The starting design was a nanobody modeled against a SLAP domain-containing protein from Bacillales, with its binding loops and part of its framework laid along a target strand and the loop that follows it.

Target sequence: MQHLQFETAWDKTLSAKDRHFIQEIFLETRISASKENILFTPLWQAVNHQGALLVTVLIHNFSTRALSFNDQTLLYLENGETVAEYSFTLPQLNITGKTSMPWTFIFPATRLNQQPLFENGELVIPE

Starting nanobody: QVQLQESGGGLVQPGGSLRLSCAASGRTDSNAFMGWFRQAPGKGREFVASILVRVGITDYTDSVKGRFTISRDNAKNTMYLQMNNLKPEDTATYYCARYGPGLAGDIDDDDFHWGQGTQVTVSS

Residues are numbered sequentially along each chain, not by an antibody scheme. All structures and binding effects described here were computed, and none was checked by experiment.

In CDR1, Phe33 rested against target Ala46, Val47, Asn48 and Leu54. In CDR3, Pro101 lay on target Ala46 and shared a backbone hydrogen bond with Val47. Tyr99, also in CDR3, hydrogen-bonded to target His49 and packed around it together with framework Phe37 and Phe47. From CDR2, Arg54 met target Asp18 and Trp44, Val55 touched target Trp10, and Ile57 covered target Leu54 and Thr104.

The first trial, Phe33Leu in CDR1, was predicted to be strongly deleterious. The phenyl ring had spanned target Ala46, Val47, Asn48 and Leu54, and with leucine the nanobody could no longer be placed reliably. Leucine is hydrophobic but smaller and not flat, so hydrophobicity alone appeared insufficient here. The starting sequence remained the working design, the best so far and the basis for the next substitution.

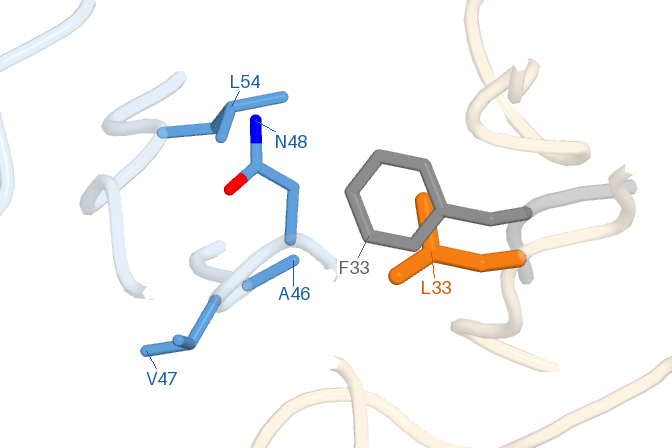
Phe33Leu, with the old side chain in gray, the new one in orange, and target Ala46, Val47, Asn48 and Leu54 in blue. Only one of the repeated predictions is pictured each time, with dashes for its possible hydrogen bonds; the text counts only contacts that most of the models share.

For Tyr99Asp in CDR3, the predicted effect was large and negative. Tyrosine had offered target His49 both a packing surface and a hydrogen bond, whereas the variant had no dependable binding mode. Aspartate can accept hydrogen bonds, but it probably lacked the reach and surface to replace the ring.

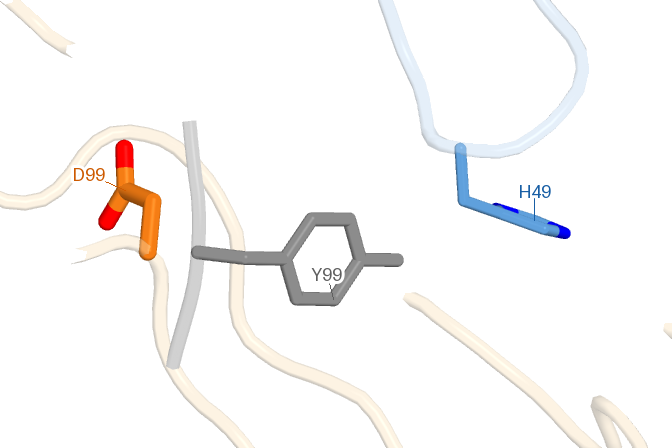
Tyr99Asp beside target His49, with the variant laid onto the earlier design's pose.

Asp29Pro in CDR1 was predicted to be deleterious. Asp29 had made no consistent contact with the target, so a lost interaction did not explain why the modeled complex became uncertain. Proline restricts the backbone and may have disturbed the loop that carries Phe33.

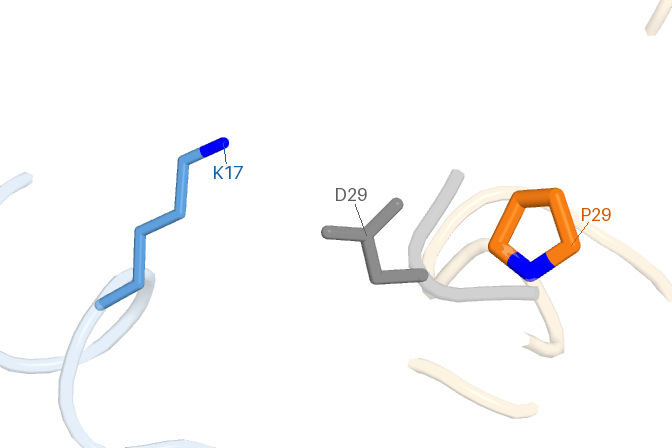
Asp29Pro, shown with target Lys17.

Leu103Pro in CDR3 was predicted to be beneficial and entered the working design. Leucine had only grazed target Val47, while proline settled against it. The compact, nonpolar ring suits a valine surface, and its rigidity may have held CDR3 in a shape that fitted the strand.

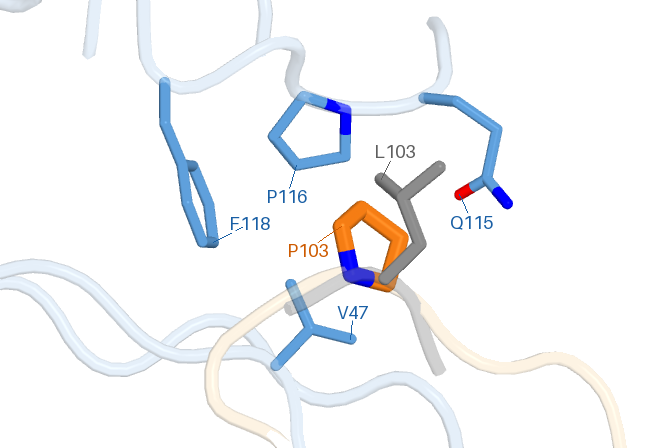
Leu103Pro with target Val47, Gln115, Pro116 and Phe118.

Arg54Ser in CDR2 had a strongly negative predicted effect. Arginine had packed against target Asp18 and Trp44 and formed a salt bridge with the aspartate. With serine, no reliable arrangement of the two proteins emerged. Serine removed both charge and bulk, and this trial could not separate their contributions.

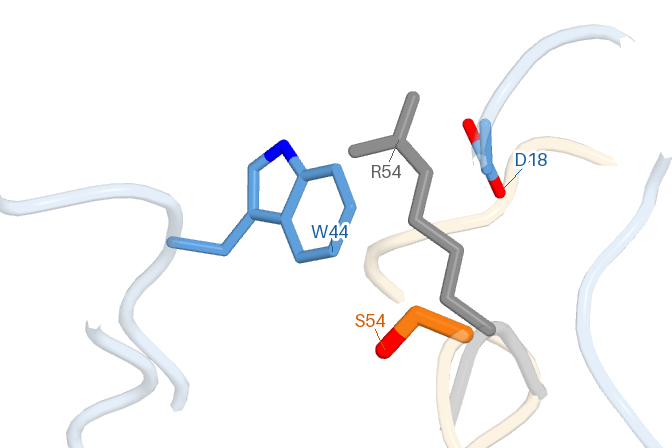
Arg54Ser superimposed on the earlier design's pose, with target Asp18 and Trp44.

Back in CDR1, Phe33Ala was predicted to be highly deleterious. A methyl group replaced the ring that had covered target Ala46, Val47, Asn48 and Leu54, and the nanobody's position became ill defined. As with leucine, the likely cause was too little surface to fill this part of the interface.

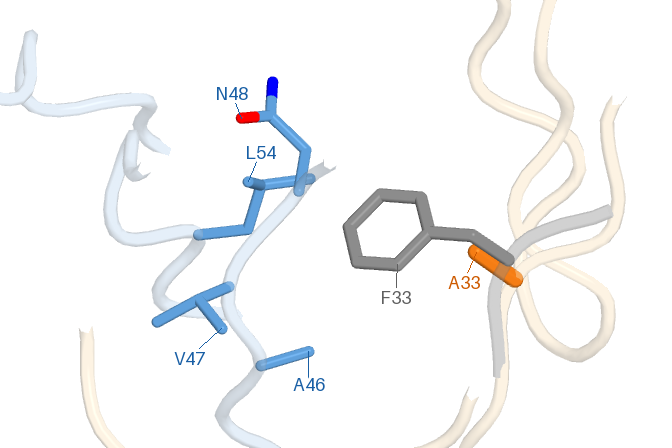
Phe33Ala facing target Ala46, Val47, Asn48 and Leu54.

The predicted effect of Arg54Lys was strongly negative. Although lysine kept the positive charge, the contacts with target Asp18 and Trp44 gave way to an uncertain complex. Charge alone was evidently not enough, and arginine's flat guanidinium group may have suited the tryptophan better than lysine's amine did.

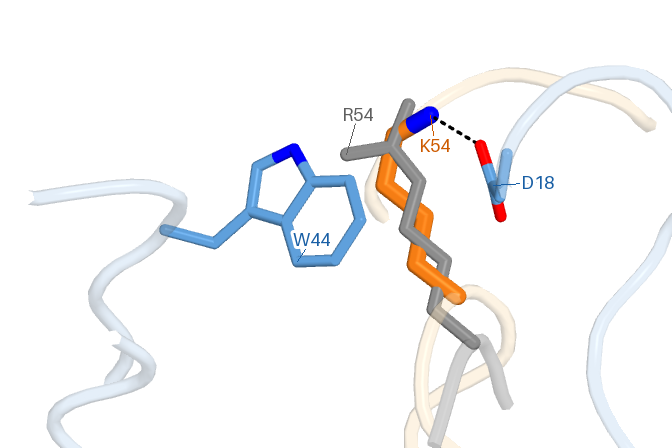
Arg54Lys near target Asp18 and Trp44.

Tyr99Val was predicted to be strongly deleterious. In the working design, Tyr99 still lay against target His49, but the valine variant could not be docked with confidence. A short, branched side chain probably could not extend to the histidine as the aromatic ring had.

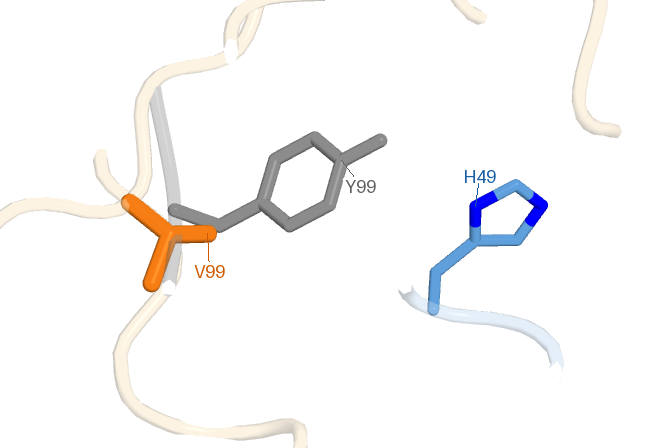
Tyr99Val and target His49, with the variant placed on the earlier design's pose.

With Phe33Asn, the predicted effect was large and negative. The packing against target Ala46, Val47, Asn48 and Leu54 was replaced by no trustworthy binding mode. This patch is mostly nonpolar, so a small amide, which is costly to bury without hydrogen-bond partners, was presumably a poor match.

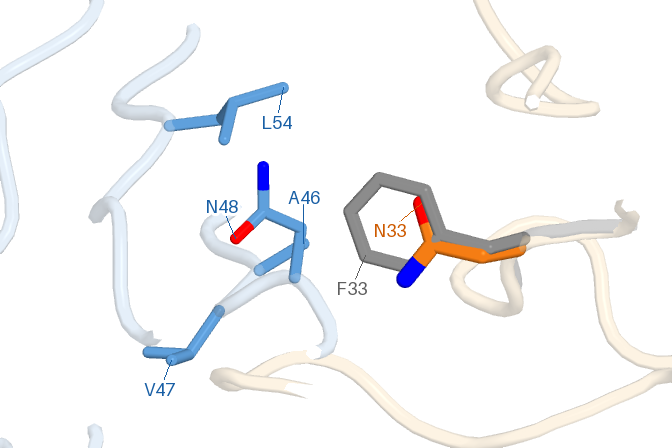
Phe33Asn overlaid on the earlier design's pose, with target Ala46, Val47, Asn48 and Leu54.

Tyr99Ile was predicted to be highly deleterious. Without the tyrosine against target His49, the complex was again poorly defined. Isoleucine offers more nonpolar surface than valine, yet neither could stand in for tyrosine, which suggested a need for the ring, its hydroxyl or both.

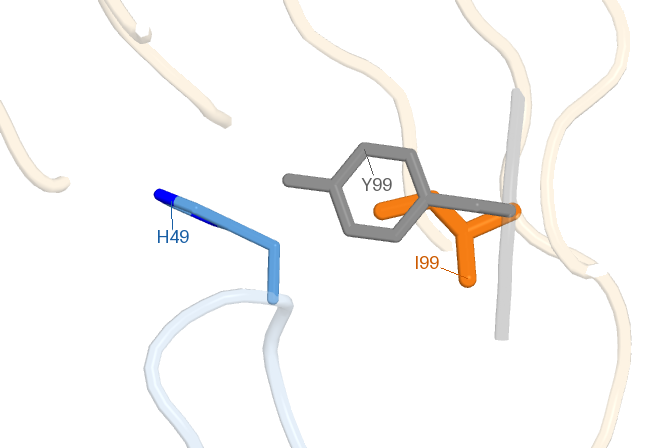
Tyr99Ile next to target His49, shown on the earlier design's pose.

Ala104Val in CDR3 had a positive predicted effect and joined Pro103 in the working design. Alanine had scarcely reached target His49, whereas valine packed against it, plausibly filling out the pocket formed by binder Phe37, Phe47 and Tyr99. The gain came despite the loss of a hydrogen bond from binder Asn31 to the backbone of target Gln45.

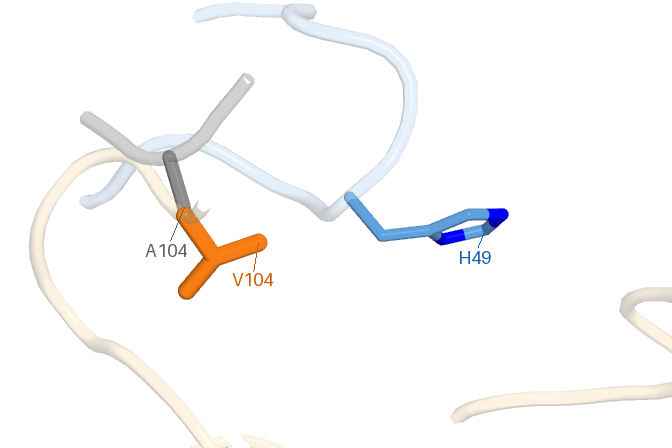
Ala104Val beside target His49.

In CDR2, Asp59Trp was predicted to be strongly deleterious. Aspartate had lightly brushed target Asn48 and Gln50, and tryptophan left the nanobody without a convincing placement. The indole may have been too large for the space, since a marginal contact does not always mean there is room to grow.

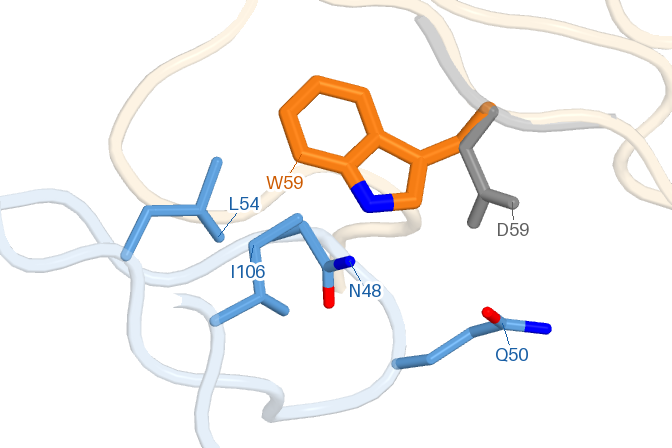
Asp59Trp laid onto the earlier design's pose, with target Asn48, Gln50, Leu54 and Ile106.

Gly102Glu in CDR3 was predicted to be beneficial and was carried forward. Glycine had made only glancing contact with target Val47 and Phe118, while glutamate lay against Phe118. No salt bridge appeared, so the benefit probably came from packing. The methylene groups of a charged side chain can cover an aromatic ring while its tip stays in water.

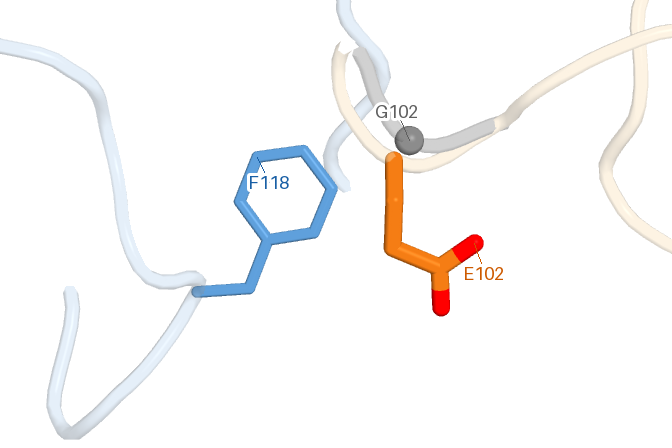
Gly102Glu with target Phe118.

For Arg54Asn, the predicted effect was positive, and the working design took up the substitution. Asparagine kept the packing against target Trp44 but gave up the salt bridge to Asp18, which now hydrogen-bonded to binder Ser30. Binder Asn31 also came against target Trp44, and binder Leu52 against target Leu54, while framework Asn74 lost its hydrogen bond to the backbone of target Thr13.

The salt bridge was therefore dispensable in this setting. Asparagine, like arginine, ends in a flat polar group, and its shorter length may have let neighboring residues approach the target. Serine and lysine lack such a group, although they were tried before Ala104Val and Gly102Glu were present, so the comparison was imperfect.

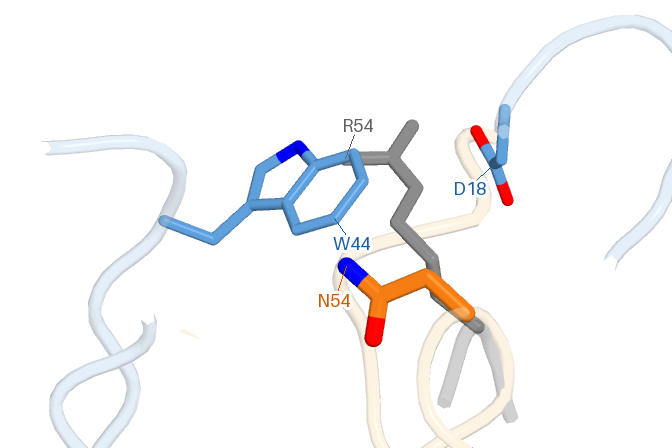
Arg54Asn with target Asp18 and Trp44.

Ser30Tyr in CDR1 was predicted to be strongly deleterious. Serine's hydrogen bond to target Asp18 disappeared, and tyrosine found no lasting contact in exchange. Neighboring Asn31 lost both its packing against target Trp44 and its hydrogen bond to the Gln45 backbone, which had reappeared in the working design. Tyrosine carries its hydroxyl much farther out than serine does, and its bulk probably displaced this stretch of the loop.

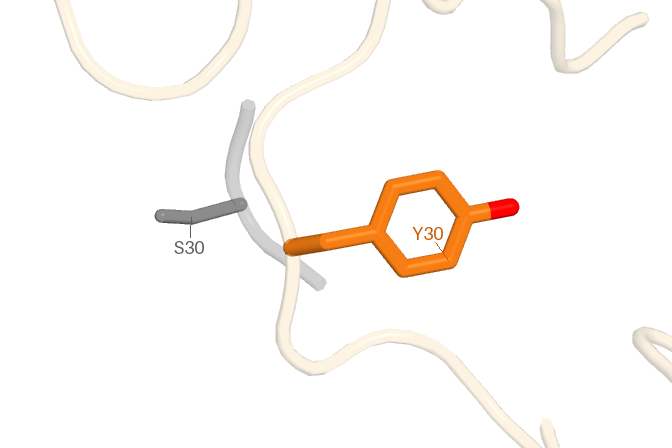
Ser30Tyr, with the old binder laid onto the new pose and no target residue near enough to be drawn.

Asn54Tyr had a large negative predicted effect. Locally it looked attractive, because tyrosine kept the contact with target Trp44, added packing against Trp10 and Thr56, and hydrogen-bonded to Thr56. Framework Phe47 also reached target Gln50. However, binder Phe33 and Leu52 both left target Leu54, and binder Asn31 lost its bond to the backbone of target Gln45. The larger ring seemed to win its own contacts by shifting the nanobody away from more valuable ones.

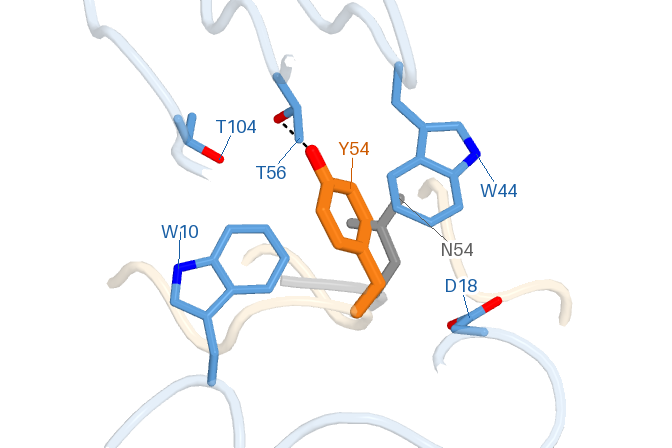
Asn54Tyr among target Trp10, Asp18, Trp44, Thr56 and Thr104.

Val55Phe in CDR2 was predicted to be highly deleterious. Valine had touched target Trp10 and Trp44. Phenylalanine kept these, extended to target Asp18, Phe21, Ile22, Leu43 and Thr56, and hydrogen-bonded to Asp18 through its backbone, while binder Ile57 gained contact with target Trp10. In return, the binder lost the hydrogen bonds from Ser30 to target Asp18 and from Asn31 to the target Gln45 backbone, along with the packing of Leu52 against target Leu54. Extra hydrophobic burial apparently did not repay the disruption of that network.

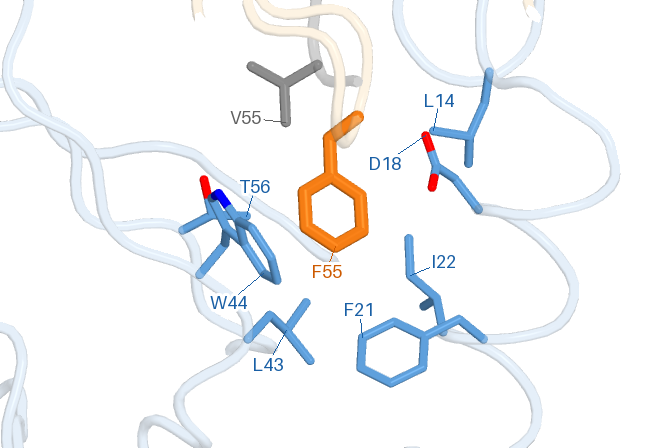
Val55Phe with target Leu14, Asp18, Phe21, Ile22, Leu43, Trp44 and Thr56.

The predicted effect of Pro103Gln was negative, so proline was retained. It had rested on target Val47 and Gln115, whereas glutamine held no stable contact. Binder Phe33 also slipped off target Leu54, and Tyr99 off target His49. New contacts from binder Asp59 and the Tyr60 backbone to target Gln50, and from binder Asn74 to the target Thr13 backbone, did not compensate. With both leucine and glutamine less favorable, proline's contribution probably included shaping CDR3.

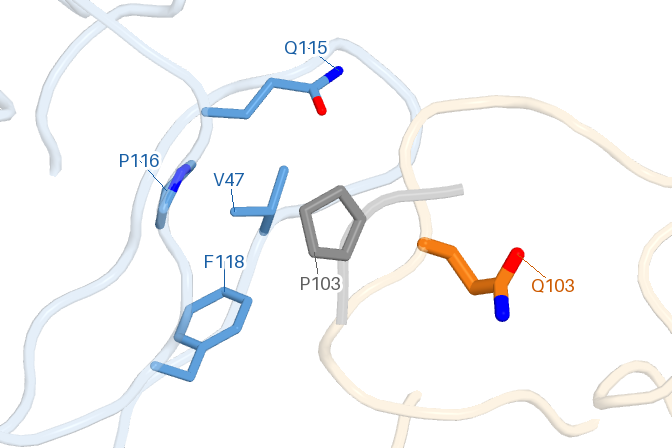
Pro103Gln with target Val47, Gln115, Pro116 and Phe118.

The best design overall was Arg54Asn/Gly102Glu/Leu103Pro/Ala104Val. Together, these substitutions were predicted to be strongly beneficial relative to the start, and the interface was modeled with confidence.

Final nanobody: QVQLQESGGGLVQPGGSLRLSCAASGRTDSNAFMGWFRQAPGKGREFVASILVNVGITDYTDSVKGRFTISRDNAKNTMYLQMNNLKPEDTATYYCARYGPEPVGDIDDDDFHWGQGTQVTVSS

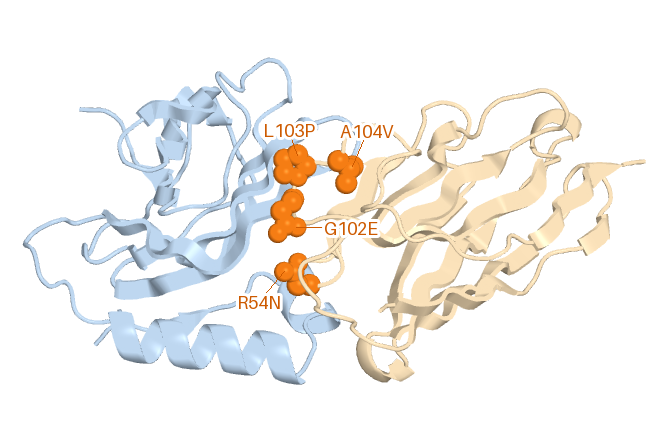
The whole final complex, with the target in pale blue, the binder in pale orange and the side chains that differ from the start as orange spheres.

Against this target, the predictions favored a binder that followed the strand from Trp44 to Asn48 and enclosed the adjoining His49. On the binder, that meant phenylalanine at 33 for the mostly nonpolar strand surface, and tyrosine at 99 with valine at 104 for the histidine. Binder Phe37, Phe47, Ile57 and Pro101 also carried contacts from start to finish, though they were never varied. In CDR3, the preferred residues were a rigid proline at 103, against target Val47 and Gln115, and a glutamate at 102, long enough to lie on target Phe118.

Near target Trp10, Asp18 and Trp44, the predictions favored modest side chains on the binder: serine at 30 to hydrogen-bond to Asp18, asparagine at 54 against Trp44, and valine at 55 against the tryptophans, leaving Asn31 free to reach the target backbone. They disfavored smaller, nonaromatic replacements at 33 and 99, proline at 29, serine or lysine at 54, and bulky aromatics at 30, 54, 55 or 59, even where the new ring made more contacts of its own.